# Shaping an antibody Fv against an HPr family protein

The target is an HPr family phosphocarrier protein from Robinsoniella.

Target sequence: MMMITMYIQLKSIDAIKEFVDVVSEIDGETELISGRYMIDAKSVIDIYSINLSGPVQLNIRMDHEYNLDRLRKFQVYPDDE

Starting Fv, numbered sequentially along each chain: VH: QVQLVQSGAEVKKPGSSVKVSCKASGGTLSYSYISWVRQAPGQGLEWMGWIQISSGNTNYAQKFQGRVIITADESSNTAYMELNSLKSEDTAVYYCAKHRLTDSDSPIPIVILIMDIWGQGTMVTVSS VL: DIVLTQTPLSLPVSLGDQASISCRSSQSLDHRYVNNNLHWYLQKPGQSPKLLIYKVSNRDSGVPDRFSGSGSGTDFTLKISRVEAEDLGVYFCSQQQYPSPATFGAGTKLELK

Structures and effects alike come from computational prediction of the interface, without any laboratory measurement.

## CDR-H3 and the neighbouring loops

Against the starting design, our first running best, VH Pro107Arg/VL His31Asn is predicted to make a far poorer binder. The backbone of VH Pro107, in CDR-H3, hydrogen-bonds to target Arg72, while VL His31, in CDR-L1, rests against target Met2. The variant cannot be placed reliably on the target, so its new contacts are unknown and neither substitution can be singled out.

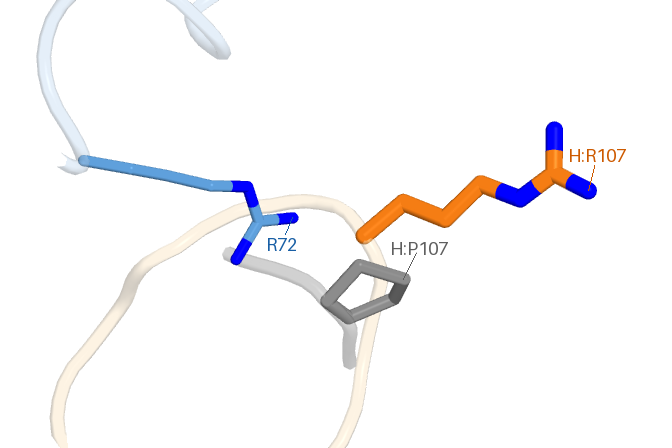
VH Pro107Arg beside target Arg72, with the old side chain in gray, the new one in orange and the target in blue. Here and below, any dashes link polar atoms that lie close in one sampled model; the description keeps to bonds found in a majority of the models.

Consider VH Ser54Asn/VL Tyr98Arg. Relative to the running best, predicted affinity is greatly lowered. VH Ser54, in CDR-H2, only grazes target Gly35 and Arg36, whereas VL Tyr98, in CDR-L3, pairs its backbone with that of target Met3. Arginine might disturb that pairing, but there is no dependable structure of the variant to show it.

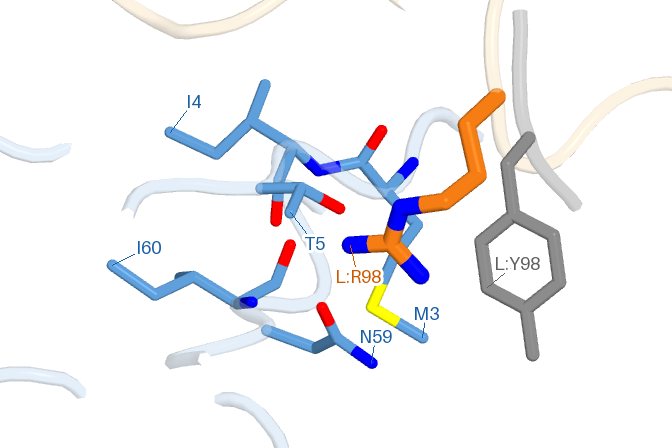
VL Tyr98Arg, overlaid on the earlier design's pose, near target Met3, Ile4 and Thr5.

VH Thr102Val is likely a large setback. The substitution exchanges a hydroxyl for a methyl at a CDR-H3 position with no lasting target contact, yet the binding mode becomes uncertain. The contacts do not explain this result.

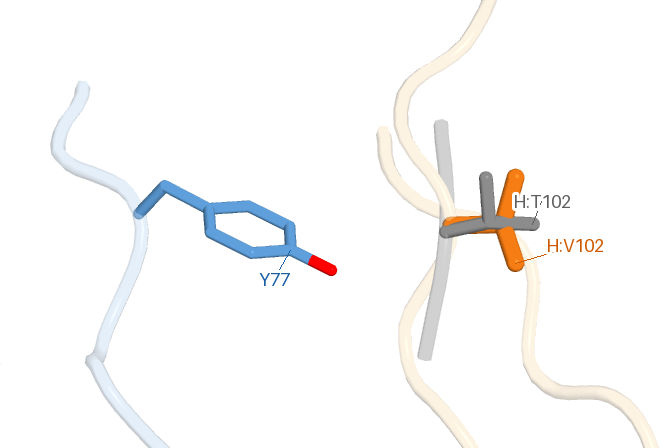
VH Thr102Val shown with target Tyr77.

Against the running best, VH Asp103Met is predicted to weaken binding severely. VH Asp103 lies against target Tyr77, and no clear binding mode emerges with methionine. Replacing a short, charged side chain with a long, hydrophobic one may change the preferred shape of CDR-H3.

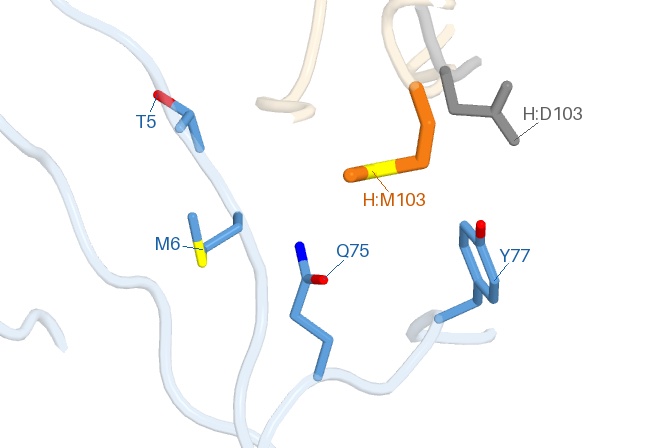
VH Asp103Met, overlaid on the earlier design's pose, with target Gln75 and Tyr77.

Consider VH Ser54Asn/Thr102Val/Pro109Gly. Predicted affinity is raised, and this variant becomes the running best. VH Asn54 now sits against target Gly35 and hydrogen-bonds to its backbone, a natural role for an amide. VH Tyr31 bonds to that backbone too. VH Gly109 gives up proline's backbone hydrogen bond to target Gln75 and its packing with Gln75 and Tyr77. Packing also disappears between VH Asp103, Ile108 and Val111 and target Tyr77, Asp69 and Tyr7, respectively.

No single substitution earns the credit. Both VH Ser54Asn and Thr102Val occur in earlier setbacks, the latter alone, which suggests that a substitution's effect depends on its companions.

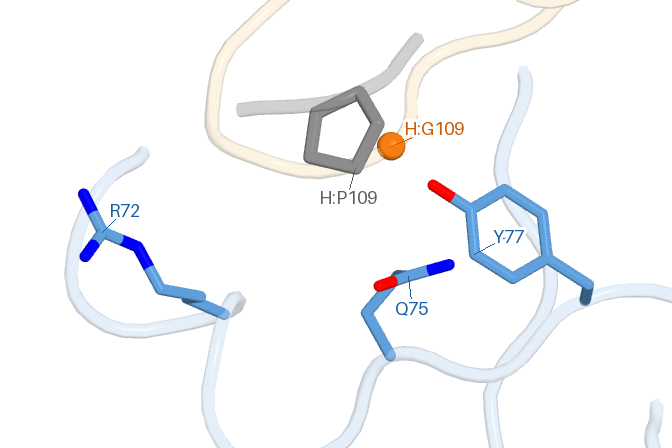
VH Pro109Gly with target Arg72, Gln75 and Tyr77.

VH Leu101Asn/Ser104Arg/Ile110Val is likely a major setback. In the running best, VH Leu101 meets target Tyr7, VH Ile110 meets target Ile4, and VH Ser104 has no regular partner. The variant's placement is unresolved. One plausible cost is putting a polar amide where leucine covers an aromatic side chain.

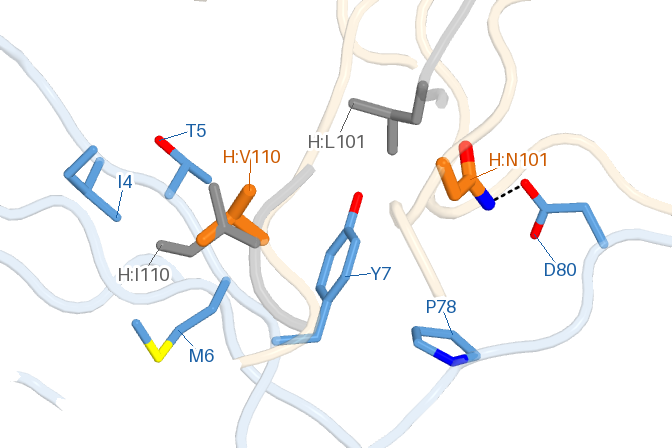
VH Ile110Val and Leu101Asn with target Ile4, Thr5, Met6 and Tyr7.

## CDR-H2 and the VL loops

Against the running best, VH Asn57Gln is predicted to give a better binder, and it is carried forward. This CDR-H2 position keeps its contact with target Met38 and gains a hydrogen bond to target Glu31. Glutamine offers the same amide one methylene farther out, so added reach is the probable explanation.

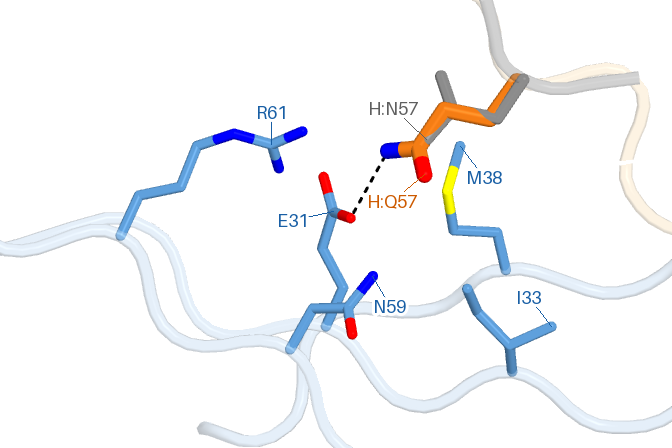
VH Asn57Gln with target Glu31, Ile33 and Met38.

Consider VH Asn54Arg/VH Pro107Tyr/VL Tyr98Ser. Relative to the running best, modelled affinity falls sharply. VH Arg54 loses the hydrogen bond to target Gly35, and VL Ser98 touches target Met3 without the backbone pairing. VH Tyr107 hydrogen-bonds to target Asp69, but the salt bridge from VL Arg32 to that aspartate disappears, as does the contact of VH Trp50 with target Met3. The new bond apparently cannot pay for these losses.

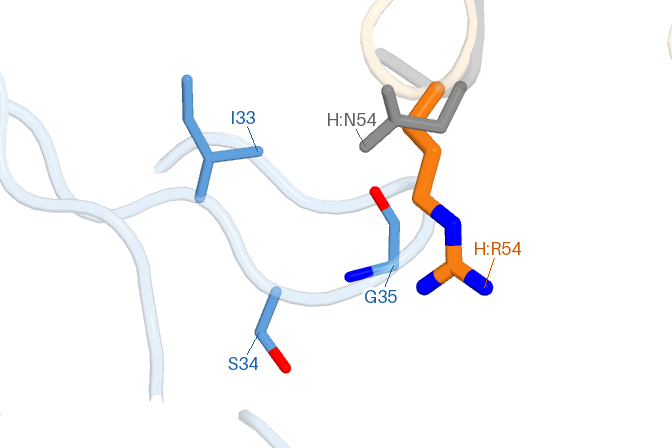
VH Asn54Arg with target Ile33, Ser34 and Gly35.

VH Trp50Met/VL Tyr98Val is likely a large step backward. VH Met50 does not maintain tryptophan's contact with target Met3, although VL Val98 packs there and preserves the backbone pairing. The hydrogen bonds from VH Asn54 and Gln57 to target Gly35 and Glu31 also vanish, while new packing appears at target Tyr7, Tyr77 and Pro78. Removing the aromatic side chains may shift how the whole Fv sits.

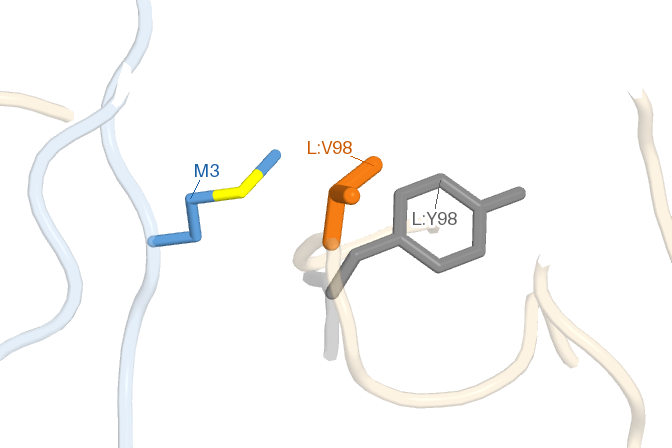
VL Tyr98Val beside target Met3.

Against the running best, VL Val34Arg/Pro99Ile is predicted to leave a much poorer binder. VL Val34 brushes target Met2 and Ile4, a hydrophobic patch where arginine finds no stable partner. At VL position 99, packing moves from target Met1, Met2 and Met3 to Met3, Ile4 and Thr5. CDR-H3 trades contacts and VH Asn54 loses its hydrogen bond, again suggesting a displaced interface.

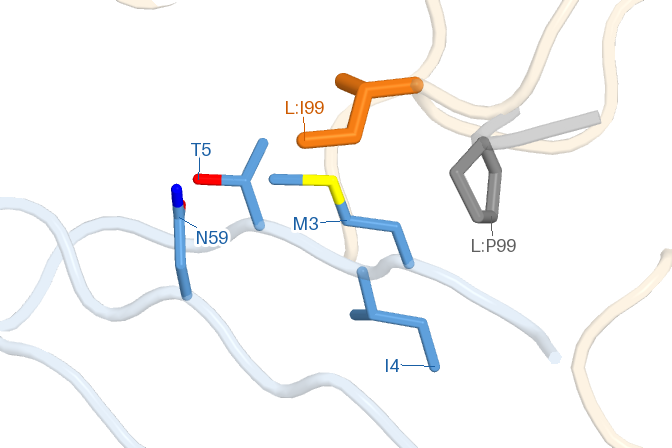
VL Pro99Ile with target Met3, Ile4 and Thr5, the old binder overlaid on the new pose.

## Across the VH loops

Consider VH Gly109Asn. Predicted affinity is lowered relative to the running best. Where glycine only skims the target, asparagine restores the backbone hydrogen bond to target Gln75 and the packing with Tyr77, and VH Val111 reaches target Pro78. Added contacts therefore need not help. Glycine's small size or backbone freedom may matter more here.

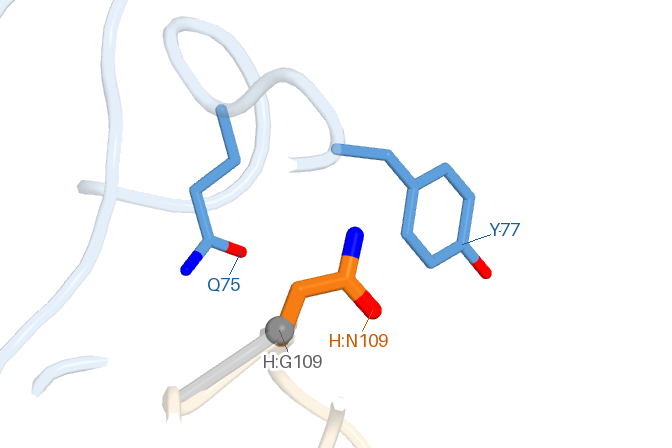
VH Gly109Asn with target Gln75 and Tyr77.

VH Ser55Tyr is likely a severe setback. The serine lies at the fringe of target Ile33, Gly35 and Arg36, and the tyrosine variant yields no trustworthy complex. A bulky ring may not fit beside this target loop, since light contact need not mean spare room.

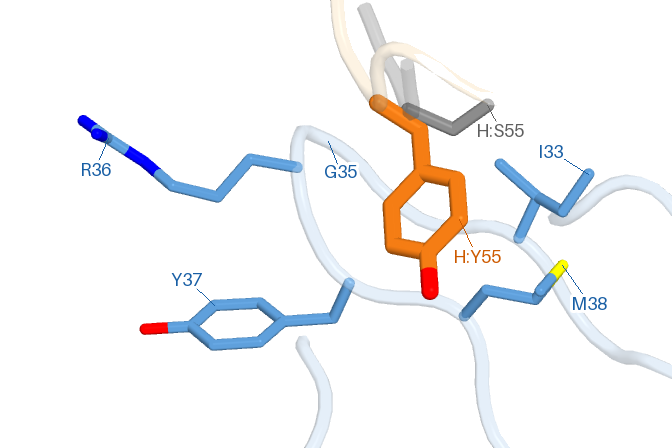
VH Ser55Tyr with target Ile33, Gly35 and Arg36.

Against the running best, VH Tyr31Trp/Tyr33Asp/Leu101Val is predicted to bind far more weakly. In CDR-H1, VH Trp31 makes only glancing contacts, like the tyrosine it replaces, and VH Asp33 loses the hydrogen bond to target Gln57. VH Val101 scarcely reaches target Tyr7. Polar links to target Gly35, Glu31 and Asp69 go as well. Aspartate and valine may simply be too short for their partners.

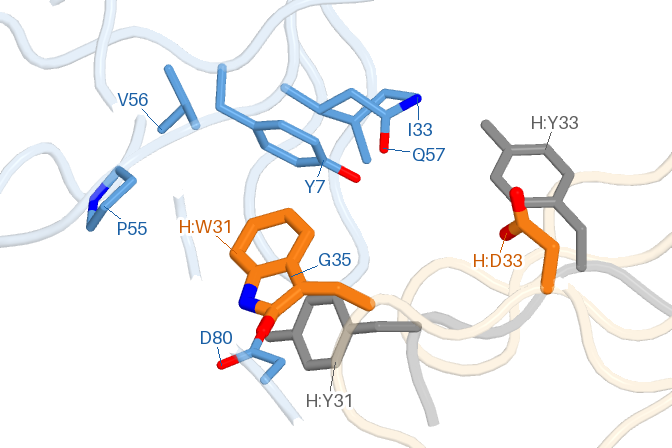
VH Tyr31Trp and Tyr33Asp with target Tyr7, Gly35, Pro55 and Gln57.

Consider VH Tyr31His/Gln52Tyr/Gln57Ser. Expected affinity drops steeply. VH Tyr31 is peripheral in the running best, but both glutamines combine packing with hydrogen bonding: VH Gln52 with target Ile33 and Gln57, and VH Gln57 with target Met38 and Glu31. Losing these amides is a plausible cause, although the variant's structure is too uncertain to inspect.

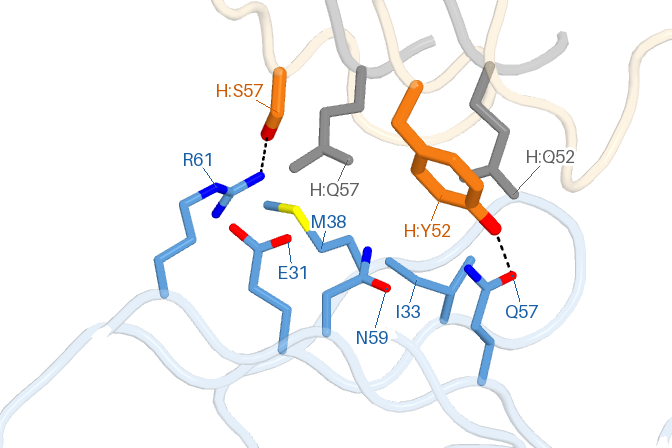
VH Gln52Tyr and Gln57Ser with target Glu31, Ile33, Met38 and Gln57.

## Around the target's N-terminal strand

VH Asn54Pro/VH Pro107Lys/VL Pro99Val is likely a large setback. VH Pro54 lies against target Gly35 and Arg36 but cannot donate a hydrogen bond. VL Val99 retains only a light touch on target Met1 and Met2, and VH Gln52 loses its bond to target Gln57. The gains, including a backbone hydrogen bond from VH Lys107 to target Arg72, seem not to compensate.

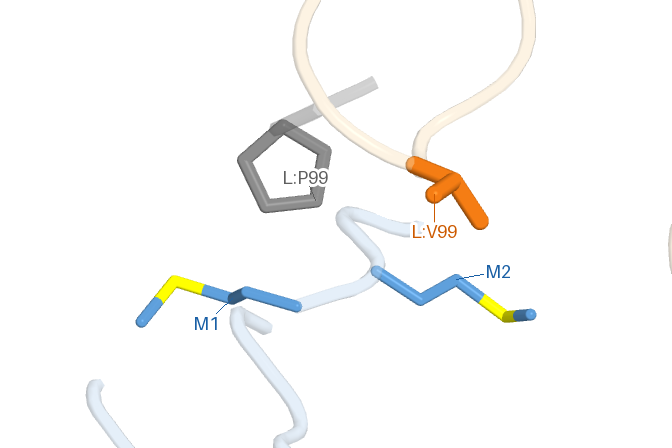
VL Pro99Val with target Met1 and Met2, the old binder overlaid on the new pose.

Against the running best, VH Leu101Ile/Ile110Val is predicted to make a better binder, and both substitutions are kept. The positions retain their respective partners, target Tyr7 and Ile4. VL Gln97 gains contact with target Met2, while the packing of VH Trp50 with target Met3 and the VL Arg32 salt bridge are lost. These exchanges do not clearly explain the gain. Adjusting shape while keeping hydrophobic character may improve the fit along the strand.

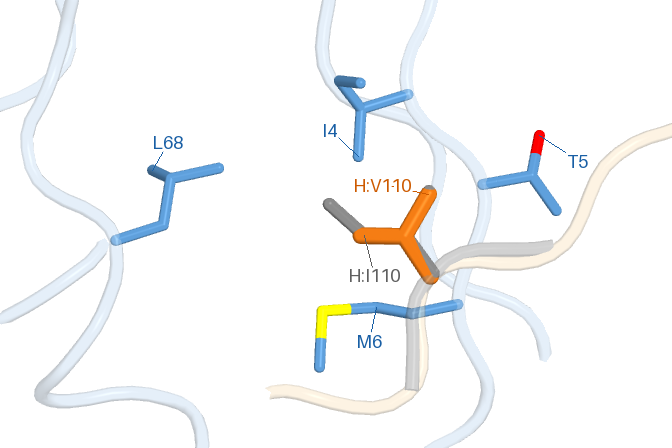
VH Ile110Val with target Ile4, Thr5, Met6 and Leu68.

Consider VH Asn54Ser/VH Val110Ile/VL Pro99Gly. Computed affinity is much lower than for the running best. Both VH reversions keep their local contacts, including the hydrogen bond to target Gly35. VL Gly99, however, surrenders most of proline's packing with target Met2 and Met3. VL Gln97 also leaves target Met2, and VH Ile101 leaves target Tyr7. Loss of the proline is the leading suspect, though it is not tested alone.

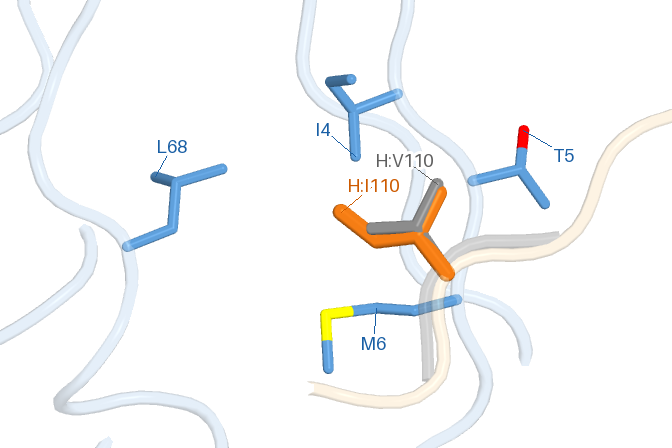
VH Val110Ile with target Ile4, Thr5, Met6 and Leu68.

VH Gln52Asn/VL Arg32Leu/VL Tyr98Phe is likely a major setback. The shorter VH Asn52 hardly reaches target Ile33 and Gln57, and its hydrogen bond is gone, as is that of VH Asn54. VL Leu32 engages target Glu65 in place of Asn67. VL Phe98 loses the backbone pairing with target Met3, and its neighbours release target Met2. Even conservative substitutions can accompany widespread changes in contact.

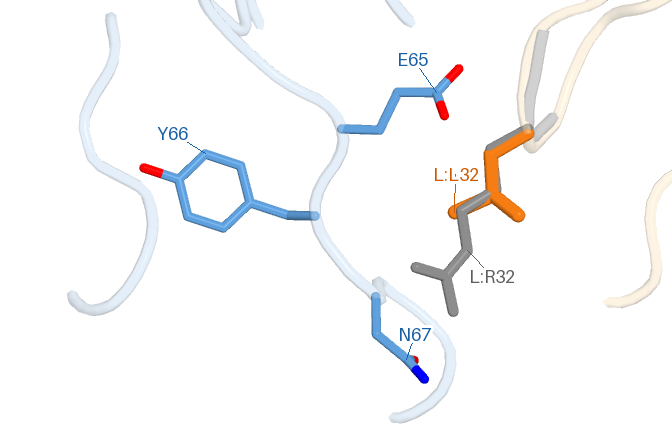
VL Arg32Leu with target Glu65, Tyr66 and Asn67.

## The interface as a whole

The best design overall carries VH Ser54Asn/Asn57Gln/Leu101Ile/Thr102Val/Pro109Gly/Ile110Val with VL unchanged. It is predicted to bind far better than the start, in a confidently modelled complex.

Final Fv: VH: QVQLVQSGAEVKKPGSSVKVSCKASGGTLSYSYISWVRQAPGQGLEWMGWIQINSGQTNYAQKFQGRVIITADESSNTAYMELNSLKSEDTAVYYCAKHRIVDSDSPIGVVILIMDIWGQGTMVTVSS VL: DIVLTQTPLSLPVSLGDQASISCRSSQSLDHRYVNNNLHWYLQKPGQSPKLLIYKVSNRDSGVPDRFSGSGSGTDFTLKISRVEAEDLGVYFCSQQQYPSPATFGAGTKLELK

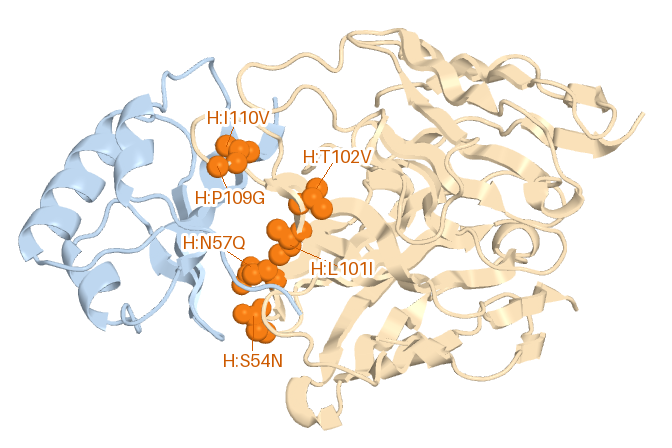
The final complex, with the target in pale blue, the binder in pale orange and side chains that differ from the start as orange spheres.

The predictions favor a binder that follows the target's N-terminal strand, pairing the backbones of VL Tyr98 and VH Val111 with target Met3 and Thr5. Hydrophobic side chains accompany this pairing: VH Ile101 on target Tyr7, VH Val110 on target Ile4, and VL Pro99 on target Met2 and Met3. VH Ile108 and VL Tyr33 cover target Leu68, and glycine is preferred to asparagine at VH position 109.

On the neighbouring strands and loop, the predictions favor neutral hydrogen-bonding side chains of suitable length: VH Tyr33 and Gln52 for target Gln57, and VH Asn54 for target Gly35. Glutamine at VH position 57, against target Met38, is the only gain isolated by a single substitution, although its bond to target Glu31 does not persist in the final model.

The predictions argue against tyrosine at VH position 55 and methionine at VH position 103. They also favor leaving VL Tyr98, VL Pro99, VH Gln52 and VH Pro107 alone, with the caution that these are only ever changed alongside other positions.